Q: The target is a DUF86 domain-containing protein from unclassified Nitrospirota: MHKEINTEKINTLGKDLLDTVSELKSITKVAEEVFLKDRKNVYSLRYLLIEAVEAMANICNHILTRVTGQVPKGYPDCFEKLSDAKIITRKLSVNLKKLASLRNILIHKYWEIDDRKVFQSAKENMGDFEEFLNQLNKFVRKTLL

The starting minibinder is: MSEEEKEREERDEEFFEAYDAFLRVARKLSVEGPELSEEEVRAFQKAYEALRKDIRAHIRQNQ

Predicted complex (target, then binder):
Amino acid sequence: MHKEINTEKINTLGKDLLDTVSELKSITKVAEEVFLKDRKNVYSLRYLLIEAVEAMANICNHILTRVTGQVPKGYPDCFEKLSDAKIITRKLSVNLKKLASLRNILIHKYWEIDDRKVFQSAKENMGDFEEFLNQLNKFVRKTLL
Amino acid sequence: MSEEEKEREERDEEFFEAYDAFLRVARKLSVEGPELSEEEVRAFQKAYEALRKDIRAHIRQNQ
């Protein structure tokens, strides 16, 4: 039995995610070599990526528990279950699972961190954060109507 | 070393200390779950707020 989706919570979490994405865009505008010269750039990017993935996972957990009653077994499973429920596309789910794996490396596997690749990943996946919100909003509007 | 350079170095040190504090809590939550003491919660919130403020200031300086 699912419960009603809290649209105010989704809007608040979505706003927080968009603010983080705006900061991600700003910090990655410079050339890769300029970016890598400043330790604050590197650590800010690591933090912003962790925060962005956690924000998406929080929204994901809210929707899944209210719509399917399922409790995900971690961040990759969260995005997979959203795709299984047809809330996001499989293409987006695959990309978000890669971002969840990157988050795990940033937190737990610091010896595996290649900040050049982190910078490249941030730029390549910049659109996925906004697309996540676009697909979720489309689902929420359809469900409420 | 000028006073401005000393102050910048102190802000940089505070930034990296806040990041390390944030990361320690993030790792603990991943392994032990959410059983943090009140002191740990307070320290996490303080580090988190300081880090967000420093990141925003850093971004503004680079724009």

Where do they meet?

A: Two binder helices lie across a largely helical site. Target Tyr43 and Tyr47 are central, with Arg39, Lys40 and Asn41 toward one end, Ile107 and His108 toward the other, and acidic Glu23 and Glu51 along binder helix 2. All structures and binding effects here are computed, not measured.

Q: With that binder as the template, what do Arg27→Lys and Arg52→Lys do?

A: Arg27 touches target His108 and hydrogen-bonds to the Ile107 backbone; Arg52 rests on target Tyr47. Predicted binding is essentially unchanged, so the template stays. Lys27 loses the hydrogen bond while Lys52 gains a salt bridge to target Glu51, perhaps an even trade.

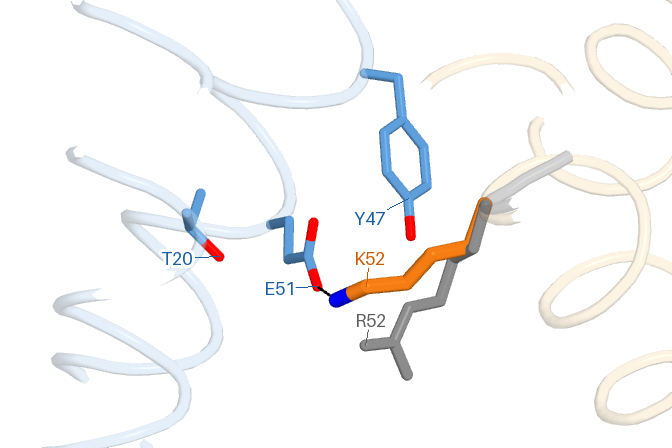
Arg52→Lys near target Tyr47 and Glu51, with the old side chain gray, the new one orange and target residues blue. Dashes in these pictures mark polar contacts in a single prediction; the description keeps to bonds found in a majority of the models.

Q: What about Phe16→Asp with Leu51→Pro?

A: Phe16 lies against target Arg39, Lys40 and Tyr43, and Leu51 against Tyr47. The predicted effect is neutral. Pro51 loses steady contact, but the new aspartate pairs with target Arg39, which may offset the lost packing.

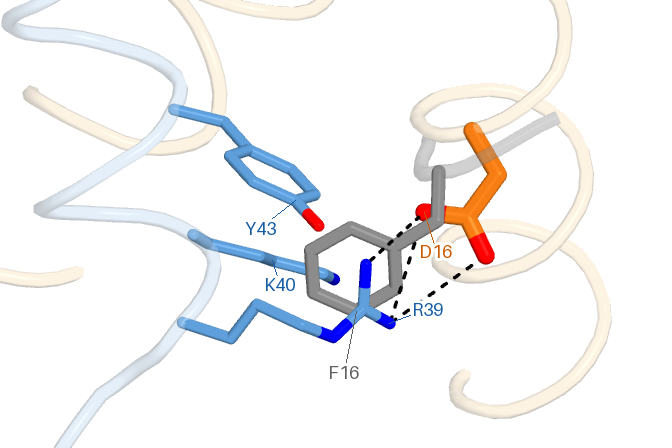
Phe16→Asp near target Arg39, Lys40 and Tyr43.

Q: And Phe15→Tyr with Phe16→His?

A: Both phenylalanines touch target Lys40. This mutant is expected to be a weaker binder. It cannot be placed reliably on the target, so contacts offer no explanation.

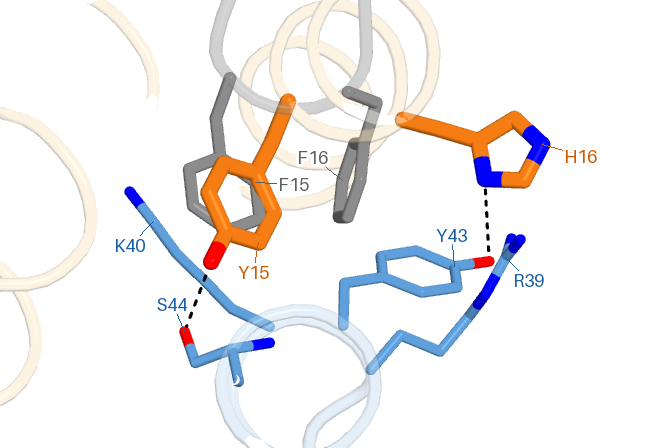
Phe15→Tyr and Phe16→His near target Arg39, Lys40 and Tyr43.

Q: What does Ile55→Val do?

A: Ile55, in helix 2, nestles among target Ser44, Tyr47 and Leu48. The replacement is predicted to improve binding, and this mutant becomes the template. Valine keeps the same partners, so its smaller side chain may simply fit more comfortably.

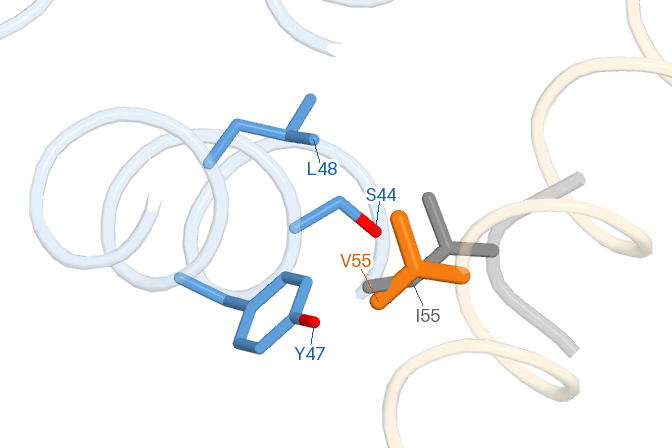
Ile55→Val near target Ser44, Tyr47 and Leu48.

Q: How about Asp54→Ser with His58→Tyr?

A: Asp54 has no stable partner, while His58 touches target Lys40 and hydrogen-bonds to Asn41. The predicted effect is strongly negative. Tyr58 hydrogen-bonds to target Asp38 and Asn41, so the contacts show no obvious fault; its larger ring may fit poorly.

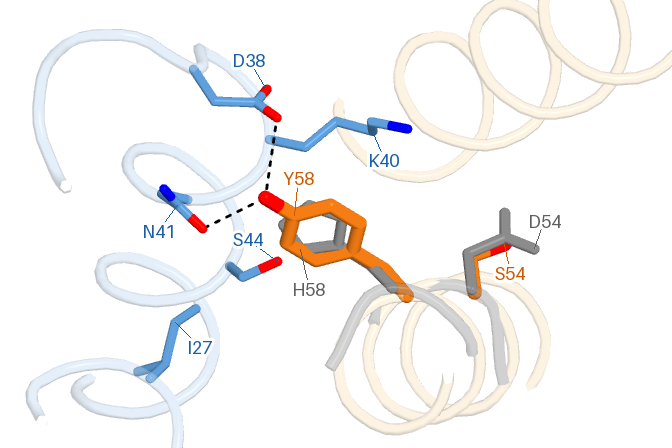
His58→Tyr and Asp54→Ser with target Asp38, Lys40 and Asn41.

Q: And Arg27→Ile with Tyr48→Arg?

A: Arg27 contacts target Ile107 and His108; Tyr48 touches target Tyr47 and hydrogen-bonds to Glu51. The pair is predicted to strengthen binding, and both join the template. Binder Ile27 meets target Ile107, Arg48 forms salt bridges with target Asp16 and Glu51, and Arg52 now reaches target Asp16, Thr20 and Glu23. Positive charge plausibly suits this acidic patch, though either replacement could be responsible.

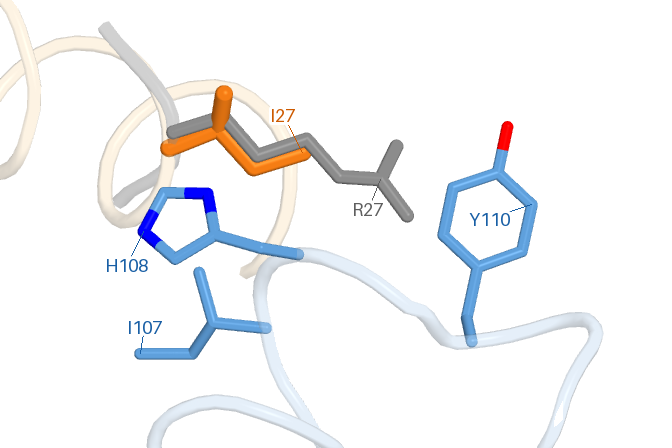
Arg27→Ile near target Ile107, His108 and Tyr110.

Q: What happens with Tyr19→Asn and Ile59→Asp?

A: Tyr19 spans target Tyr43, Arg46 and Tyr47, and Ile59 touches target Glu23 and Ile27. Together the replacements are predicted to impair binding severely. Asn19 retains only Tyr43, while Asp59 puts negative charge beside target Glu23, which loses its salt bridges to Arg52 and Arg56. Lost packing and repulsion may both contribute.

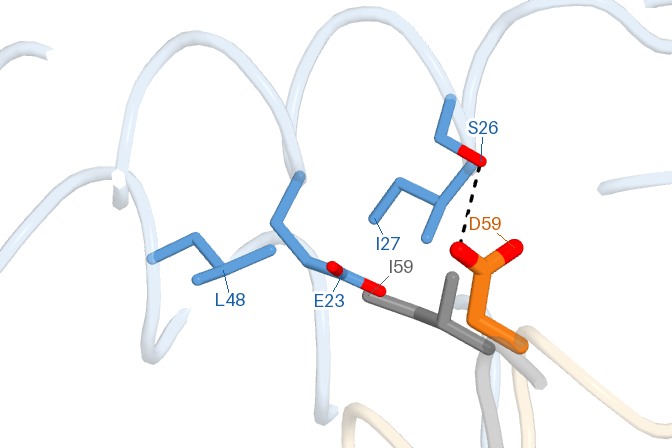
Ile59→Asp near target Glu23, Ser26 and Ile27.

Q: What about Val55→His with His58→Thr?

A: Val55 sits against target Ser44, Tyr47 and Leu48, and His58 bonds to target Asn41. A much weaker binder is expected. No dependable bound arrangement emerges, so crowding at position 55 is only a guess.

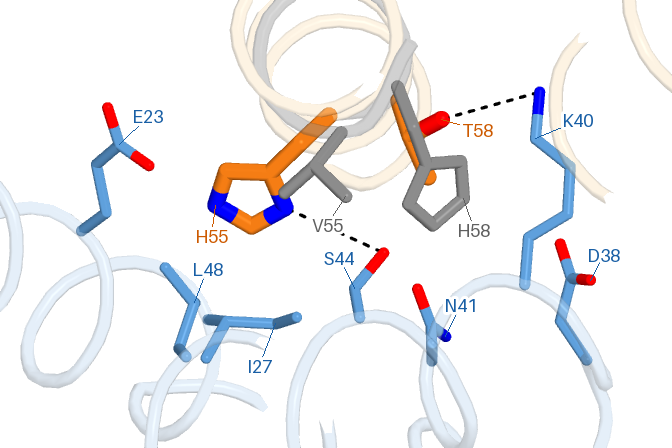
Val55→His and His58→Thr near target Asn41, Ser44 and Leu48.

Q: And Phe22→Ile with Ile27→Glu?

A: Phe22 covers target Tyr47 and Ile50, and binder Ile27 meets target Ile107. The predicted effect is strongly negative. Ile22 no longer reaches Ile50, and Glu27 only grazes Ile107 and His108, suggesting that lost hydrophobic contact is costly.

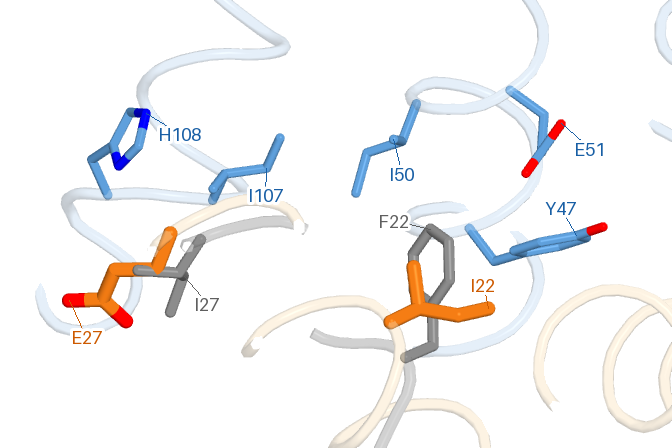
Phe22→Ile and Ile27→Glu near target Tyr47, Ile50 and Ile107.

Q: How do Leu51→Val and His58→Lys fare?

A: Leu51 leans on target Tyr47, and His58 engages target Lys40 and Asn41. They are predicted to weaken binding greatly. Val51 keeps Tyr47, whereas Lys58 trades histidine's contacts for a salt bridge to target Asp38. His58 looks important, though each of its replacements comes with another change.

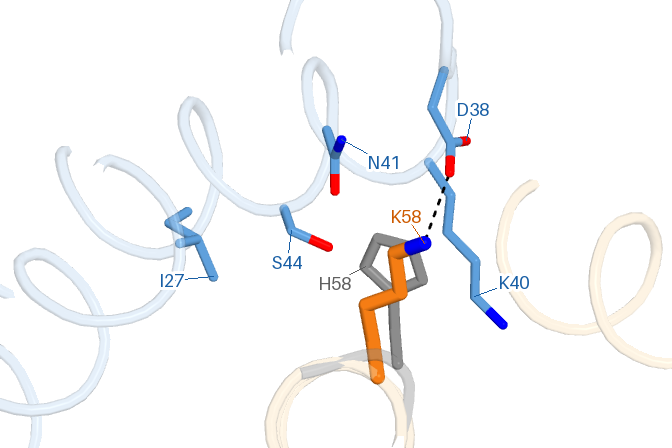
His58→Lys near target Asp38, Lys40 and Asn41.

Q: What about Ser30→Met with Asp54→Ser?

A: Ser30 brushes target Arg103, Ile107 and His108; Asp54 has no lasting contact. Predicted binding hardly moves, and the template stays, although Met30 lies against target Asn104, Ile107 and His108. Since Ser54 is tolerated here, Tyr58 probably explains the earlier loss.

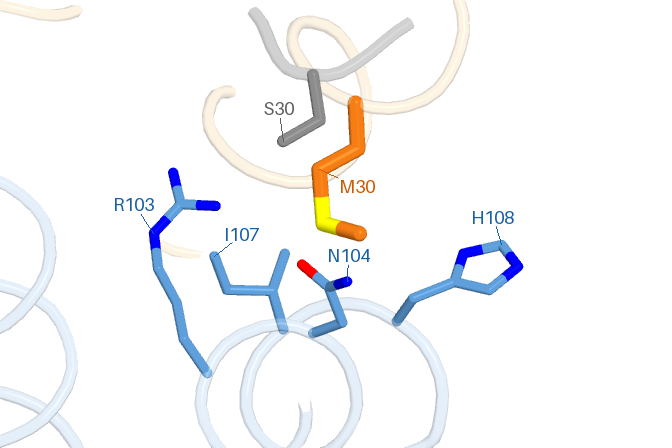
Ser30→Met near target Asn104, Ile107 and His108.

Q: And Asp12→Lys with Leu23→Val?

A: Asp12 forms a salt bridge with target Lys40, and Leu23 touches target Ile107. This mutant is expected to be a far weaker binder. Both new residues only skim those partners, probably because Lys12 faces a like charge and Val23 is too short.

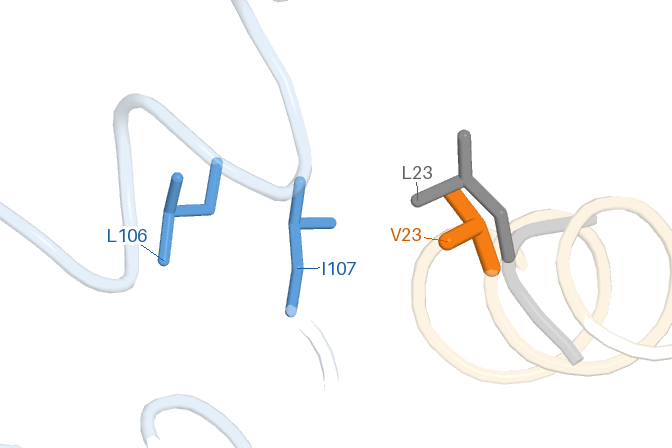
Leu23→Val near target Leu106 and Ile107.

Q: What do Phe15→Ser and Arg56→His do?

A: Phe15 rests on target Lys40, and Arg56 pairs with target Glu23. The replacements are predicted to impair binding sharply. Ser15 hydrogen-bonds to Lys40, but Asp12 loses its salt bridge, Phe16 loses target Arg39 and Lys40, and His56 scarcely reaches Glu23. Either helix could account for the loss.

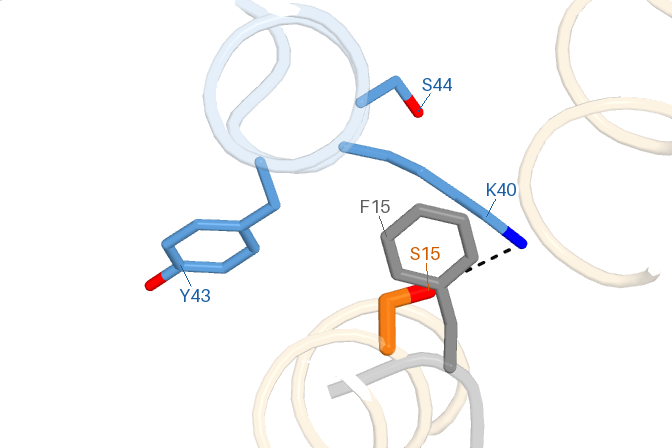
Phe15→Ser near target Lys40, Tyr43 and Ser44.

Q: How about Arg48→Met with Arg52→Asn?

A: Between them, these arginines pair with target Asp16, Glu23 and Glu51. The predicted effect is negative. Met48 just grazes target Tyr47 and Asn52 hydrogen-bonds to it, apparently a poor substitute for the salt bridges.

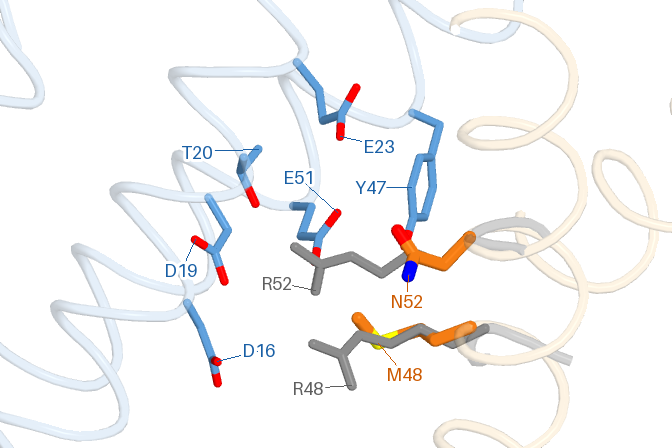
Arg48→Met and Arg52→Asn near target Asp16, Glu23, Tyr47 and Glu51.

Q: And Phe44→Tyr with Leu51→Met?

A: Phe44 has no persistent target contact, and Leu51 touches target Tyr47. This mutant is expected to be a stronger binder and becomes the template. Tyr44 brushes target Glu54, Met51 stays on Tyr47, and Arg48 gains a backbone hydrogen bond to that tyrosine. Flexible methionine may let helix 2 settle better, but its share cannot be separated from Tyr44's.

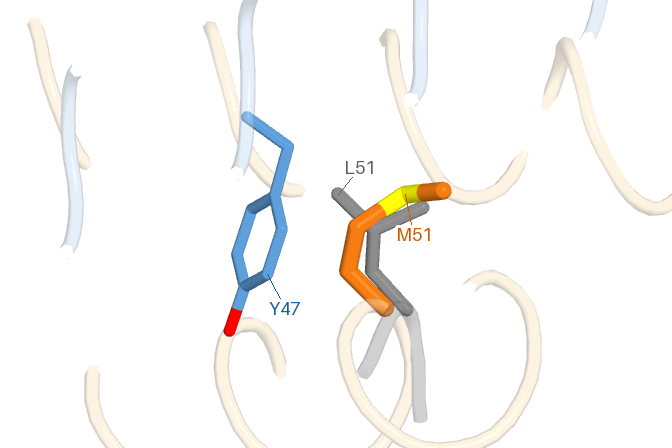
Leu51→Met near target Tyr47.

Q: What does Glu49→Lys do?

A: Glu49, in helix 2, has no regular partner on the target. The predicted effect is neutral, leaving the template as it is. Lys49 finds no partner either, which probably explains why reversing the charge matters little.

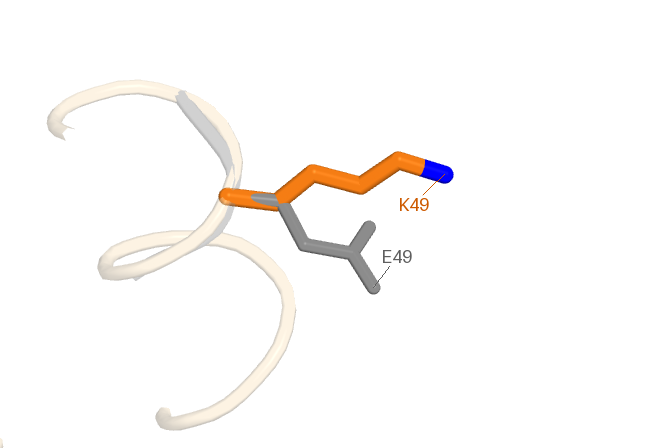
Glu49→Lys, with no target residue near enough to draw.

Q: What about Phe16→Asp with Val25→Ala?

A: Phe16 contacts target Arg39, Lys40 and Tyr43, while Val25 makes no stable contact. Predicted binding stays about level, and neither replacement is kept. The aspartate again pairs with target Arg39, seemingly compensating for the ring.

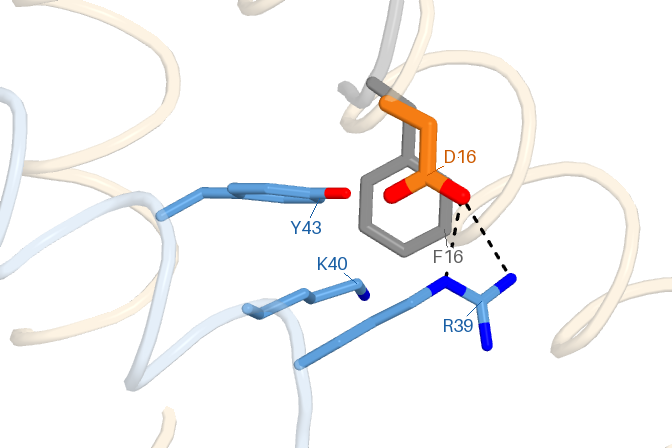
Phe16→Asp beside target Arg39, Lys40 and Tyr43.

Q: Which design is best overall?

A: The template carrying Arg27→Ile, Phe44→Tyr, Tyr48→Arg, Leu51→Met and Ile55→Val, which is predicted to bind far better than the start. Its sequence is: MSEEEKEREERDEEFFEAYDAFLRVAIKLSVEGPELSEEEVRAYQKAREAMRKDVRAHIRQNQ

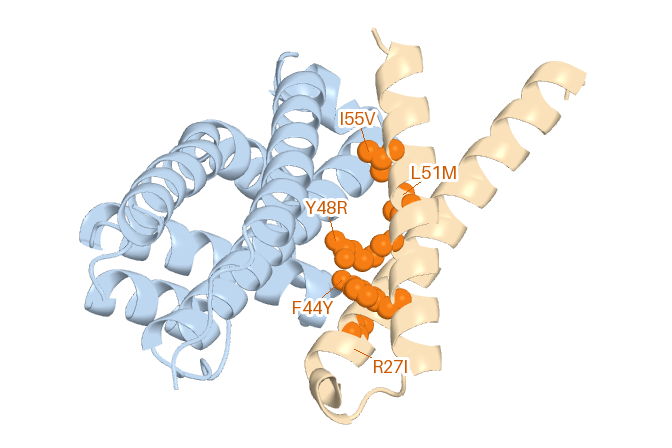
The final complex, with the target pale blue, the binder pale orange and side chains that differ from the start as orange spheres.

Q: What does this target want from a binder?

A: The predictions favor hydrophobic packing around target Tyr47: aromatic Tyr19 and Phe22, Met51 and compact Val55. Aliphatic binder residues Leu23 and Ile27 extend that surface to target Ile107.

Around it, they favor complementary charge. In the final design, Arg48 and Arg52 pair with target Glu51, Arg56 with target Glu23, and Asp12 with target Lys40. Phe15 also covers that lysine, and His58 hydrogen-bonds to target Asn41. Binder position 16 accepts phenylalanine or aspartate, and positions 25, 30, 49 and 54 appear tolerant.

The predictions argue against placing like charges beside target Lys40 or Glu23, shrinking the rings at binder positions 15, 19 and 22, or replacing His58, even for new polar contacts. Most of these preferences are inferred from paired replacements, so each position's contribution remains uncertain.